Reshaping a minibinder against a cysteine dioxygenase

The starting design is a helical minibinder of 83 residues. It lays its first, second and fourth helices against a type I cysteine dioxygenase from Streptomycetaceae, covering a largely hydrophobic strand surface and the loop and short helix beside it. All structures and binding effects described here are computed, not measured.

Target sequence: MTATPTTPAADDSGSPREDRQPAGADFALPSMDLAALRWFDPAGRAVQRLHASEQCDVIVVGWEAGQQSSYHDHGVSESVVIVVEGRITAESEGATRVLGPAEVLVTPRGAHHRMRNDGPERAVTFHVYAPPMSGGVSAPYRDHTTPSD

Starting binder: SLLLRVLKNPEKAIKFLRALLRGIRLAEKGKSPEEIRAVLREQFRDDFPDFTDEEIEELVQIIMDMIRGFMESRRRRRSDDDQ

Co-folded model of the target and the binder:
């Protein structure tokens, strides 16, 4: 356990080698202080850009209830989204999926989708795009779609 | 990319996020970059025993960049008080 007030995760700081979760055991989001990632904006999704390199872009998004992305794709980039807090509805042509904490959404290159927080609680999501969408390496969202995450 | 491969696996993704949050907390406590790297490197060796040293160093560097981006984002908001 670190010095945070959160419940220890499977990798307890006192005995990480002894307390590692076995492969295939119950999967759970570790108890952590999520305050560092929590940022919200009543005017629209709050985006924090944590990393940009030639290999990938990384952002964290805070969603108040009712906030949503456009319906869009990421051009040549694949994305992975992990729900950190709350629930997010992911819609793609003809289908929806509701994701809760620790669940992962993979969006293939060119796949159109929208993410939205159907509420009533706030949500936080962690996003990685590769190749990166910053600069000129990814197709602009606005060429074929409305703005993306 | 290595990070996408990690994050597509939910158990690995959680281990990565835990390491990121731990790194942020250590930085907020004033630990040096060298101290933070050492903690994360050891944690990743335990969490990803099948990864090469090069892969572990890449993950550590990605987290160090994210901590920097997070701290810069907070600093920019405080500099807006210069009015």
């Amino acid at each position: 356990m670190t010095a945070t007030p959160t419940t220890p995760a499977a990798d307890d700081s006192g005995s990480p080698r002894e307390d590692r979760q076995p492969a295939g055991a119950d999967f759970a989001l570790p108890s952590m202080d999520l305050a560092a990632l929590r940022w919200f904006d009543p005017a629209g999704r709050a985006v924090q850009r944590l990393h940009a390199s030639e290999q990938c872009d990384v952002i964290v998004v805070g969603w108040e209830a009712g906030q949503q992305s456009s319906y869009h794709d990421h051009g040549v980039s694949e994305s992975v989204v992990i729900v950190v807090e709350g629930r997010i509805t992911a819609e793609s042509e003809g289908a929806t999926r509701v994701l809760g904490p620790a669940e992962v959404l993979v969006t293939p290159r060119g796949a159109h989708h929208r993410m939205r927080n159907d509420g009533p609680e706030r949500a936080v999501t962690f996003h990685v795009y590769a190749p990166p969408m910053s600069g000129g390496v990814s197709a602009p969202y606005r060429d074929h779609t409305t703005p993306s995450d | 990319s290595l990070l996408l491969r990690v994050l597509k696996n939910p158990e690995k993704a959680i281990k990565f996020l835990r390491a990121l949050l731990r790194g942020i907390r250590l930085a907020e406590k004033g630990k040096s970059p060298e101290e933070i790297r050492a903690v994360l490197r050891e944690q990743f060796r335990d969490d990803f025993p099948d990864f090469t040293d090069e892969e572990i160093e890449e993950l550590v560097q990605i987290i160090m960049d994210m901590i920097r981006g997070f701290m810069e984002s907070r600093r920019r908001r405080r500099s807006d008080d210069d009015q």

The binder's L3, L4, L7, L17, L20 and M66 cover a patch that includes the target's V80, I82, F126 and V128. Binder L21 reaches target M32 and L37, while binder K8 forms a salt bridge with target E78. Each variant below is made from the best design so far, the incumbent, and compared with it. Swaps are always in the binder, and the residues they touch are the target's.

What does L17I+L21W+R22Y+K29M do? L17 rests on I82 and F126, L21 rests on M32 and L37, and the other two positions have no lasting contact. The variant is expected to be a much weaker binder. I17 adds L29, W21 trades M32 for L34 and V84, and the binder shifts. The bulky tryptophan may push it out of place, though four simultaneous swaps leave the cause open.

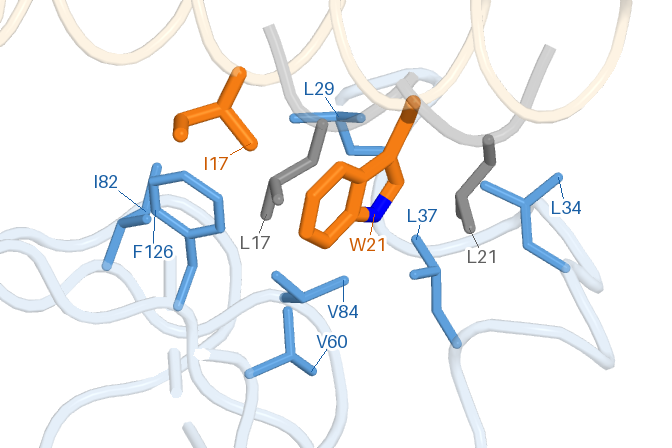
L21W and L17I near target L29, L34, L37, I82, V84 and F126, with old side chains gray, new ones orange and the target blue. Throughout, dashed lines are the polar contacts of just the one model drawn; the text counts only contacts that most of the models share.

How does K8Y fare? Besides pairing with E78, the lysine lies along V80 and V106. The swap is predicted to weaken binding. Tyrosine hydrogen-bonds to E78 but leaves V106, and as the binder moves, its L3 and L4 lose V128. A neutral ring probably cannot replace a flexible, positive side chain beside this glutamate.

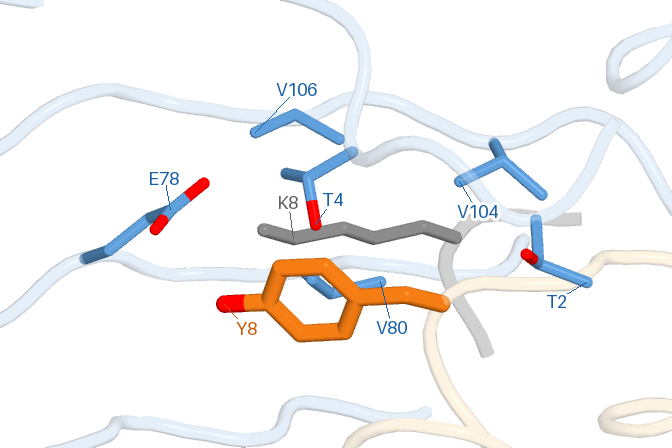
K8Y with target E78, V80 and V106.

What happens with M66F? The methionine sits among L50, H51, V58 and F126. This variant scores far below the incumbent, and the model cannot place it reliably on the target. That leaves no contacts to read, but a rigid ring may not fit where methionine can bend.

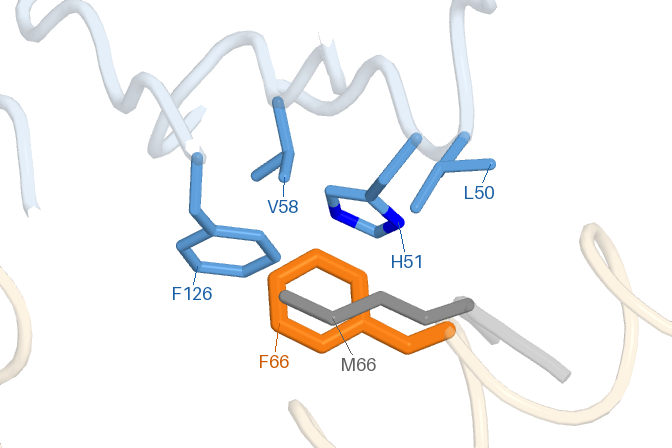
M66F with target L50, H51, V58 and F126.

Does the charge reversal E11R matter? E11 leans against F27 in the target's loop. Predicted binding is about the same. Arginine only grazes F27, suggesting that this position contributes little.

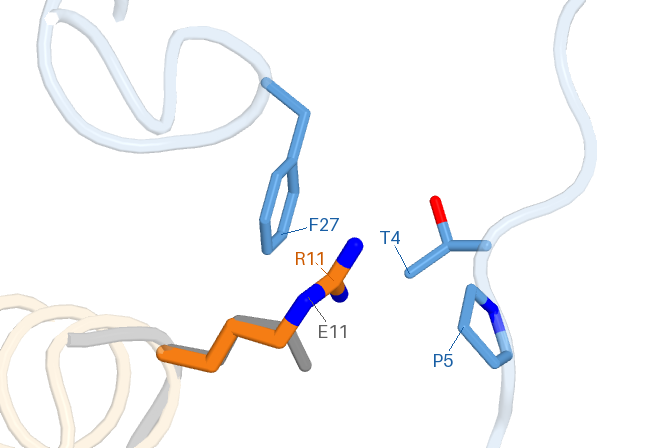
E11R near target F27, with the old binder overlaid on the new pose.

What about I62L+S73Q, both on the fourth helix? I62 touches H51, while S73 has no regular partner. The modelled interface improves, and this variant becomes the incumbent. L62 keeps H51, and Q73 reaches Q48. Glutamine's extra length may extend the interface, but neither swap is tested alone.

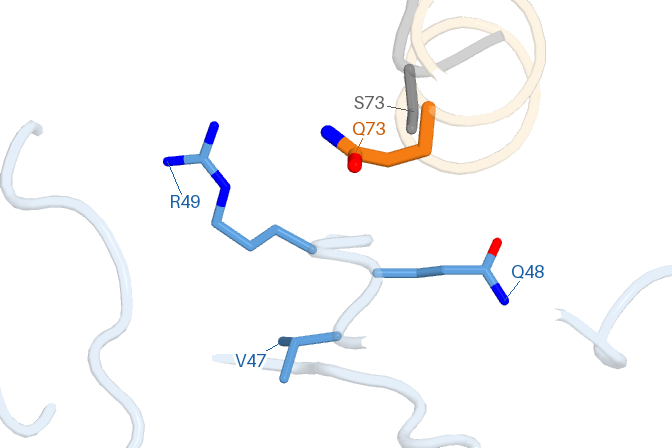
S73Q beside target V47, Q48 and R49.

What comes of L4V+I14N+M66R+R77A? In the incumbent, L4 covers V80, V128 and A130, I14 meets A102, M66 meets L50 and V58, and R77 lies against W39. The combination is predicted to weaken binding severely, and no dependable placement emerges. Putting a charge into the hydrophobic site at 66 is a plausible cause, although shortening the other side chains could also contribute.

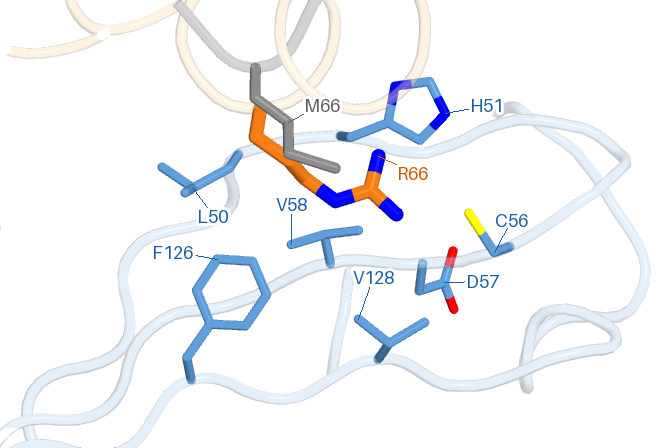
M66R among target L50, H51, V58 and F126, with the variant overlaid on the earlier design's pose.

Does the added hydroxyl of F70Y make a difference? The phenylalanine rests against A36 on the target's short helix. The variant is expected to be a stronger binder and takes over as incumbent. Tyrosine keeps A36 without a new hydrogen bond to the target, and binder L7 and A13 draw away from I82. These contacts do not explain the gain.

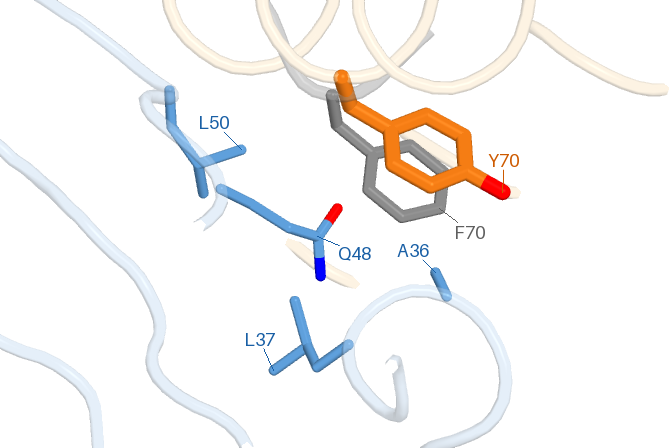
F70Y with target A36, L37, Q48 and L50.

Where does L3I+I14P+L20I+Y70F lead? L3 touches V128, I14 touches L29 and A102, L20 touches F126, and Y70 touches A36. The modelled interface deteriorates sharply. Both isoleucines keep their partners and F70 adds L50, but P14 only brushes the target, and binder P10 and I24 lose their contacts. Proline may distort the second helix, and the variant also undoes the favorable F70Y.

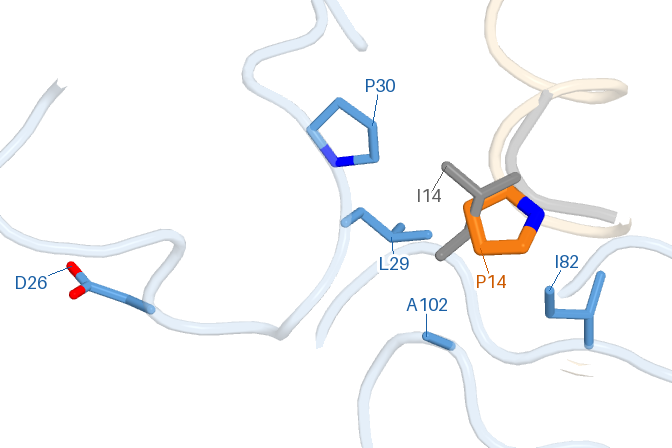
I14P near target L29, I82 and A102.

What does the longer acid in D65E change? D65 lies against H51. The variant scores level with the incumbent, which stays. Glutamate gains a hydrogen bond to H51, but water may compete for that bond and cancel its value.

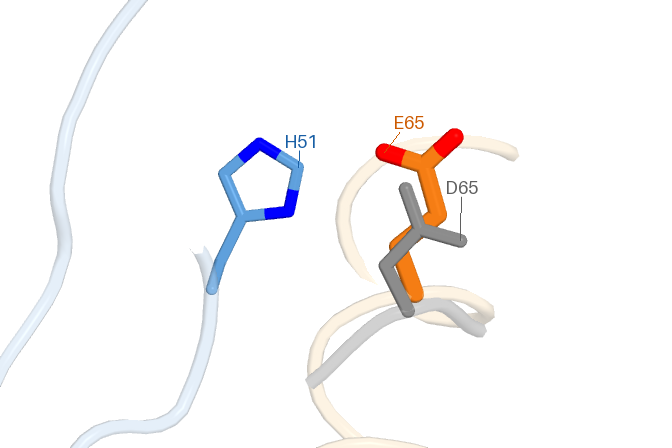
D65E beside target H51.

And P10R? The proline, at the start of the second helix, touches V104. Predicted binding hardly changes, so the swap is not kept here. Arginine lies against A102 and hydrogen-bonds to its backbone, apparently an even trade.

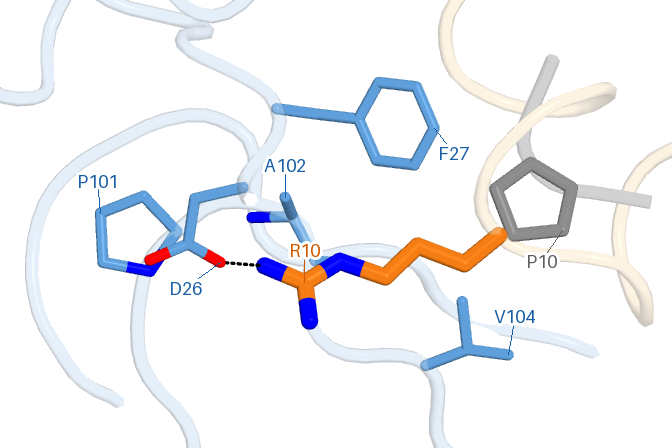
P10R with target P101, A102 and V104.

How does I14Q compare? The isoleucine sits between L29 and A102. The variant is expected to bind about as well as the incumbent, which remains in place. Glutamine keeps both neighbors, adds F27 and hydrogen-bonds to the backbone of L29. That bond may just repay the cost of bringing a polar group into the interface.

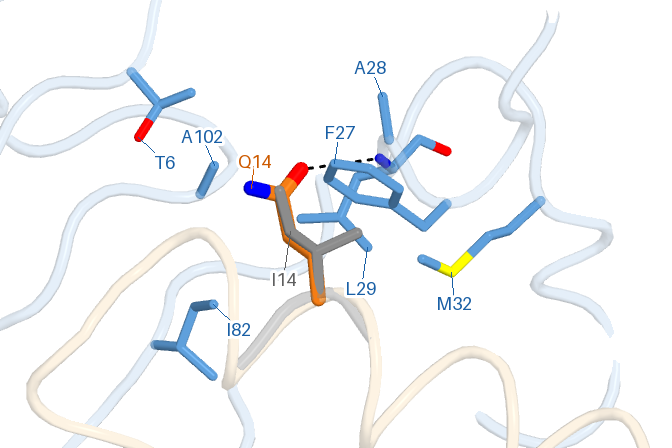
I14Q with target F27, L29 and A102, the old binder overlaid on the new pose.

What is the effect of A13Q+L21W? A13 only skims I82, and L21 lies on M32 and L37. The pair scores far below the incumbent. Q13 now meets I82 and W21 adds L34, but binder L7 loses F126, P10 loses V104 and I14 loses A102. Larger side chains may prop the helices away from the surface. Both variants with W21 fare badly, though neither isolates it.

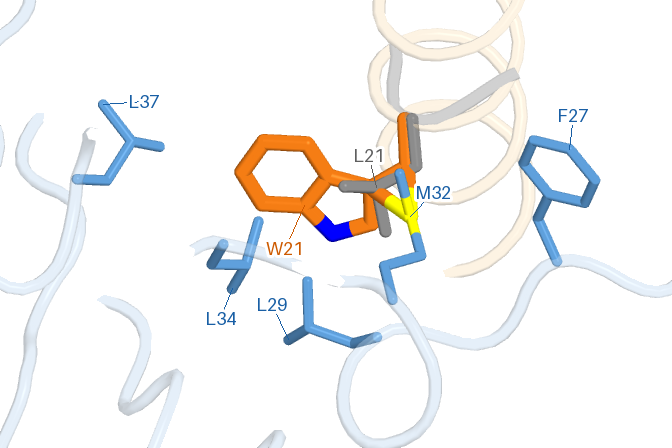
L21W with target M32, L34 and L37, the old binder overlaid on the new pose.

What does L7M+P10R+I14Q+D65G bring? L7 covers V80, F126 and V128, P10 touches V104, I14 touches L29 and A102, and D65 touches H51. The set is predicted to strengthen binding, and all four swaps carry forward. M7 trades V128 for I82, R10 meets A102, Q14 again bonds to the L29 backbone, and G65 has little contact. Binder E11 and K15 also settle against F27, and L17 reaches M32. Since P10R and I14Q are each neutral alone, the gain may come from the other swaps or from a better joint fit along the loop.

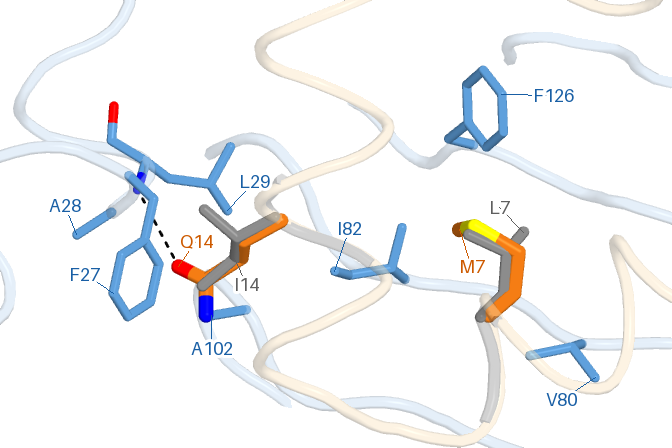
I14Q and L7M with target F27, L29, V80, I82, A102 and F126.

How does the model treat L3I+L17F? L3 rests on V128, and L17 on M32, I82 and F126. The variant is expected to be a far weaker binder. I3 adds C56, and F17 exchanges M32 for L29. The binder moves, with its L4, R10 and E11 losing contacts. The ring may be too large for the space beside I82 and F126.

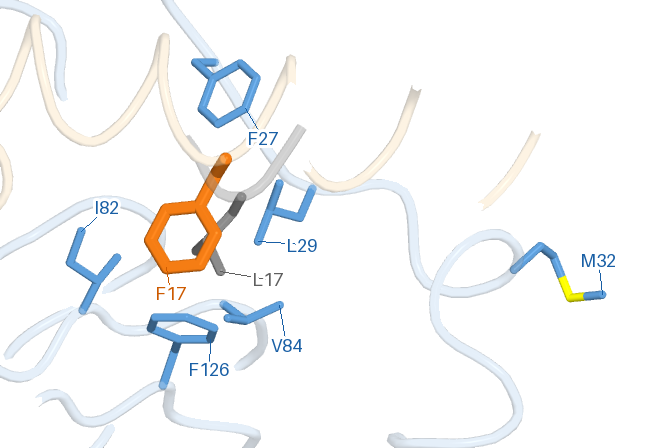
L17F among target L29, M32, I82 and F126.

What if L3I comes with a different partner, in L3I+Y70L? L3 touches V128, and Y70 touches A36. The modelled interface is essentially as good as before, and the incumbent stands. I3 again adds C56, while L70 contacts L50 instead of A36. Isoleucine thus seems tolerable at 3, which points to L17F as the likelier problem in the previous variant.

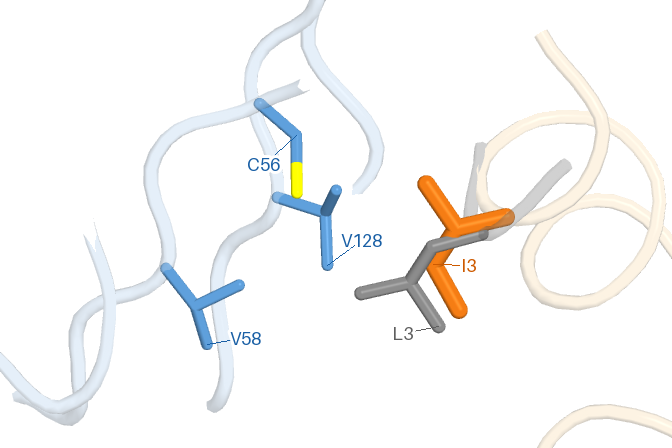
L3I with target C56, V58 and V128.

What results from E11D+L21M? E11 touches F27, and L21 touches M32 and L37. The variant scores about even with the incumbent and does not replace it. The shorter D11 loses F27, M21 swaps M32 for L34 while keeping L37, and binder I24 leaves A36. Flexible methionine seems to fit where tryptophan may not.

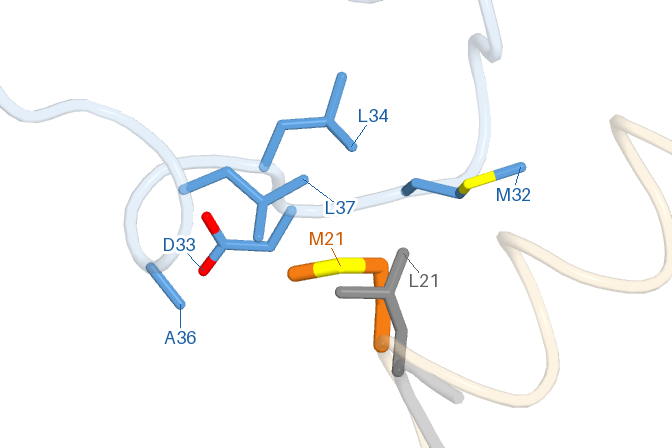
L21M with target M32, L34, A36 and L37.

The best design overall carries L7M+P10R+I14Q+I62L+D65G+F70Y+S73Q. It scores far above the start, and its interface is predicted with confidence.

Final binder: SLLLRVMKNREKAQKFLRALLRGIRLAEKGKSPEEIRAVLREQFRDDFPDFTDEEIEELVQLIMGMIRGYMEQRRRRRSDDDQ

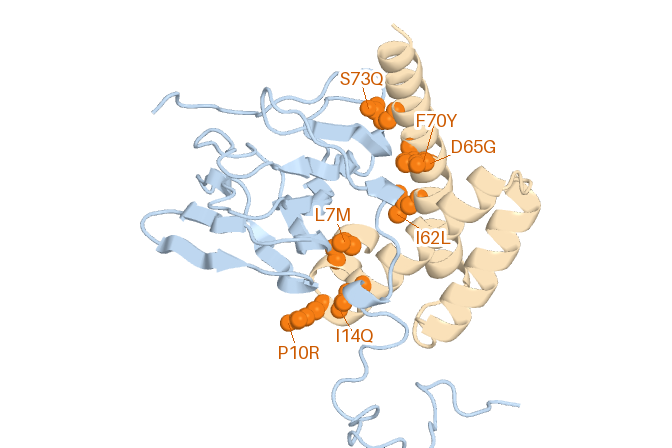
The final complex, with the target pale blue, the binder pale orange and side chains that differ from the start as orange spheres.

For this target, the predictions favor a binder that covers V80, I82, F126 and V128 with medium-sized hydrophobic side chains: leucine or isoleucine at 3, leucine at 4, 17 and 20, and methionine or leucine at 7. They favor leucine or methionine at 21 against target L37, methionine at 66 against L50 and V58, and lysine at 8 to pair with E78. At 70, tyrosine beside target A36 is preferred to phenylalanine, and leucine appears tolerated.

Polar side chains suit the margins in these models, with glutamine at 14 facing the target's L29 backbone and at 73 near Q48, while positions 10, 11 and 65 are permissive. The clearest predicted liabilities are phenylalanine at 66 and tyrosine at 8. Combined swaps also argue, less firmly, against aromatic bulk at 17 or 21, a charge at 66 and proline at 14.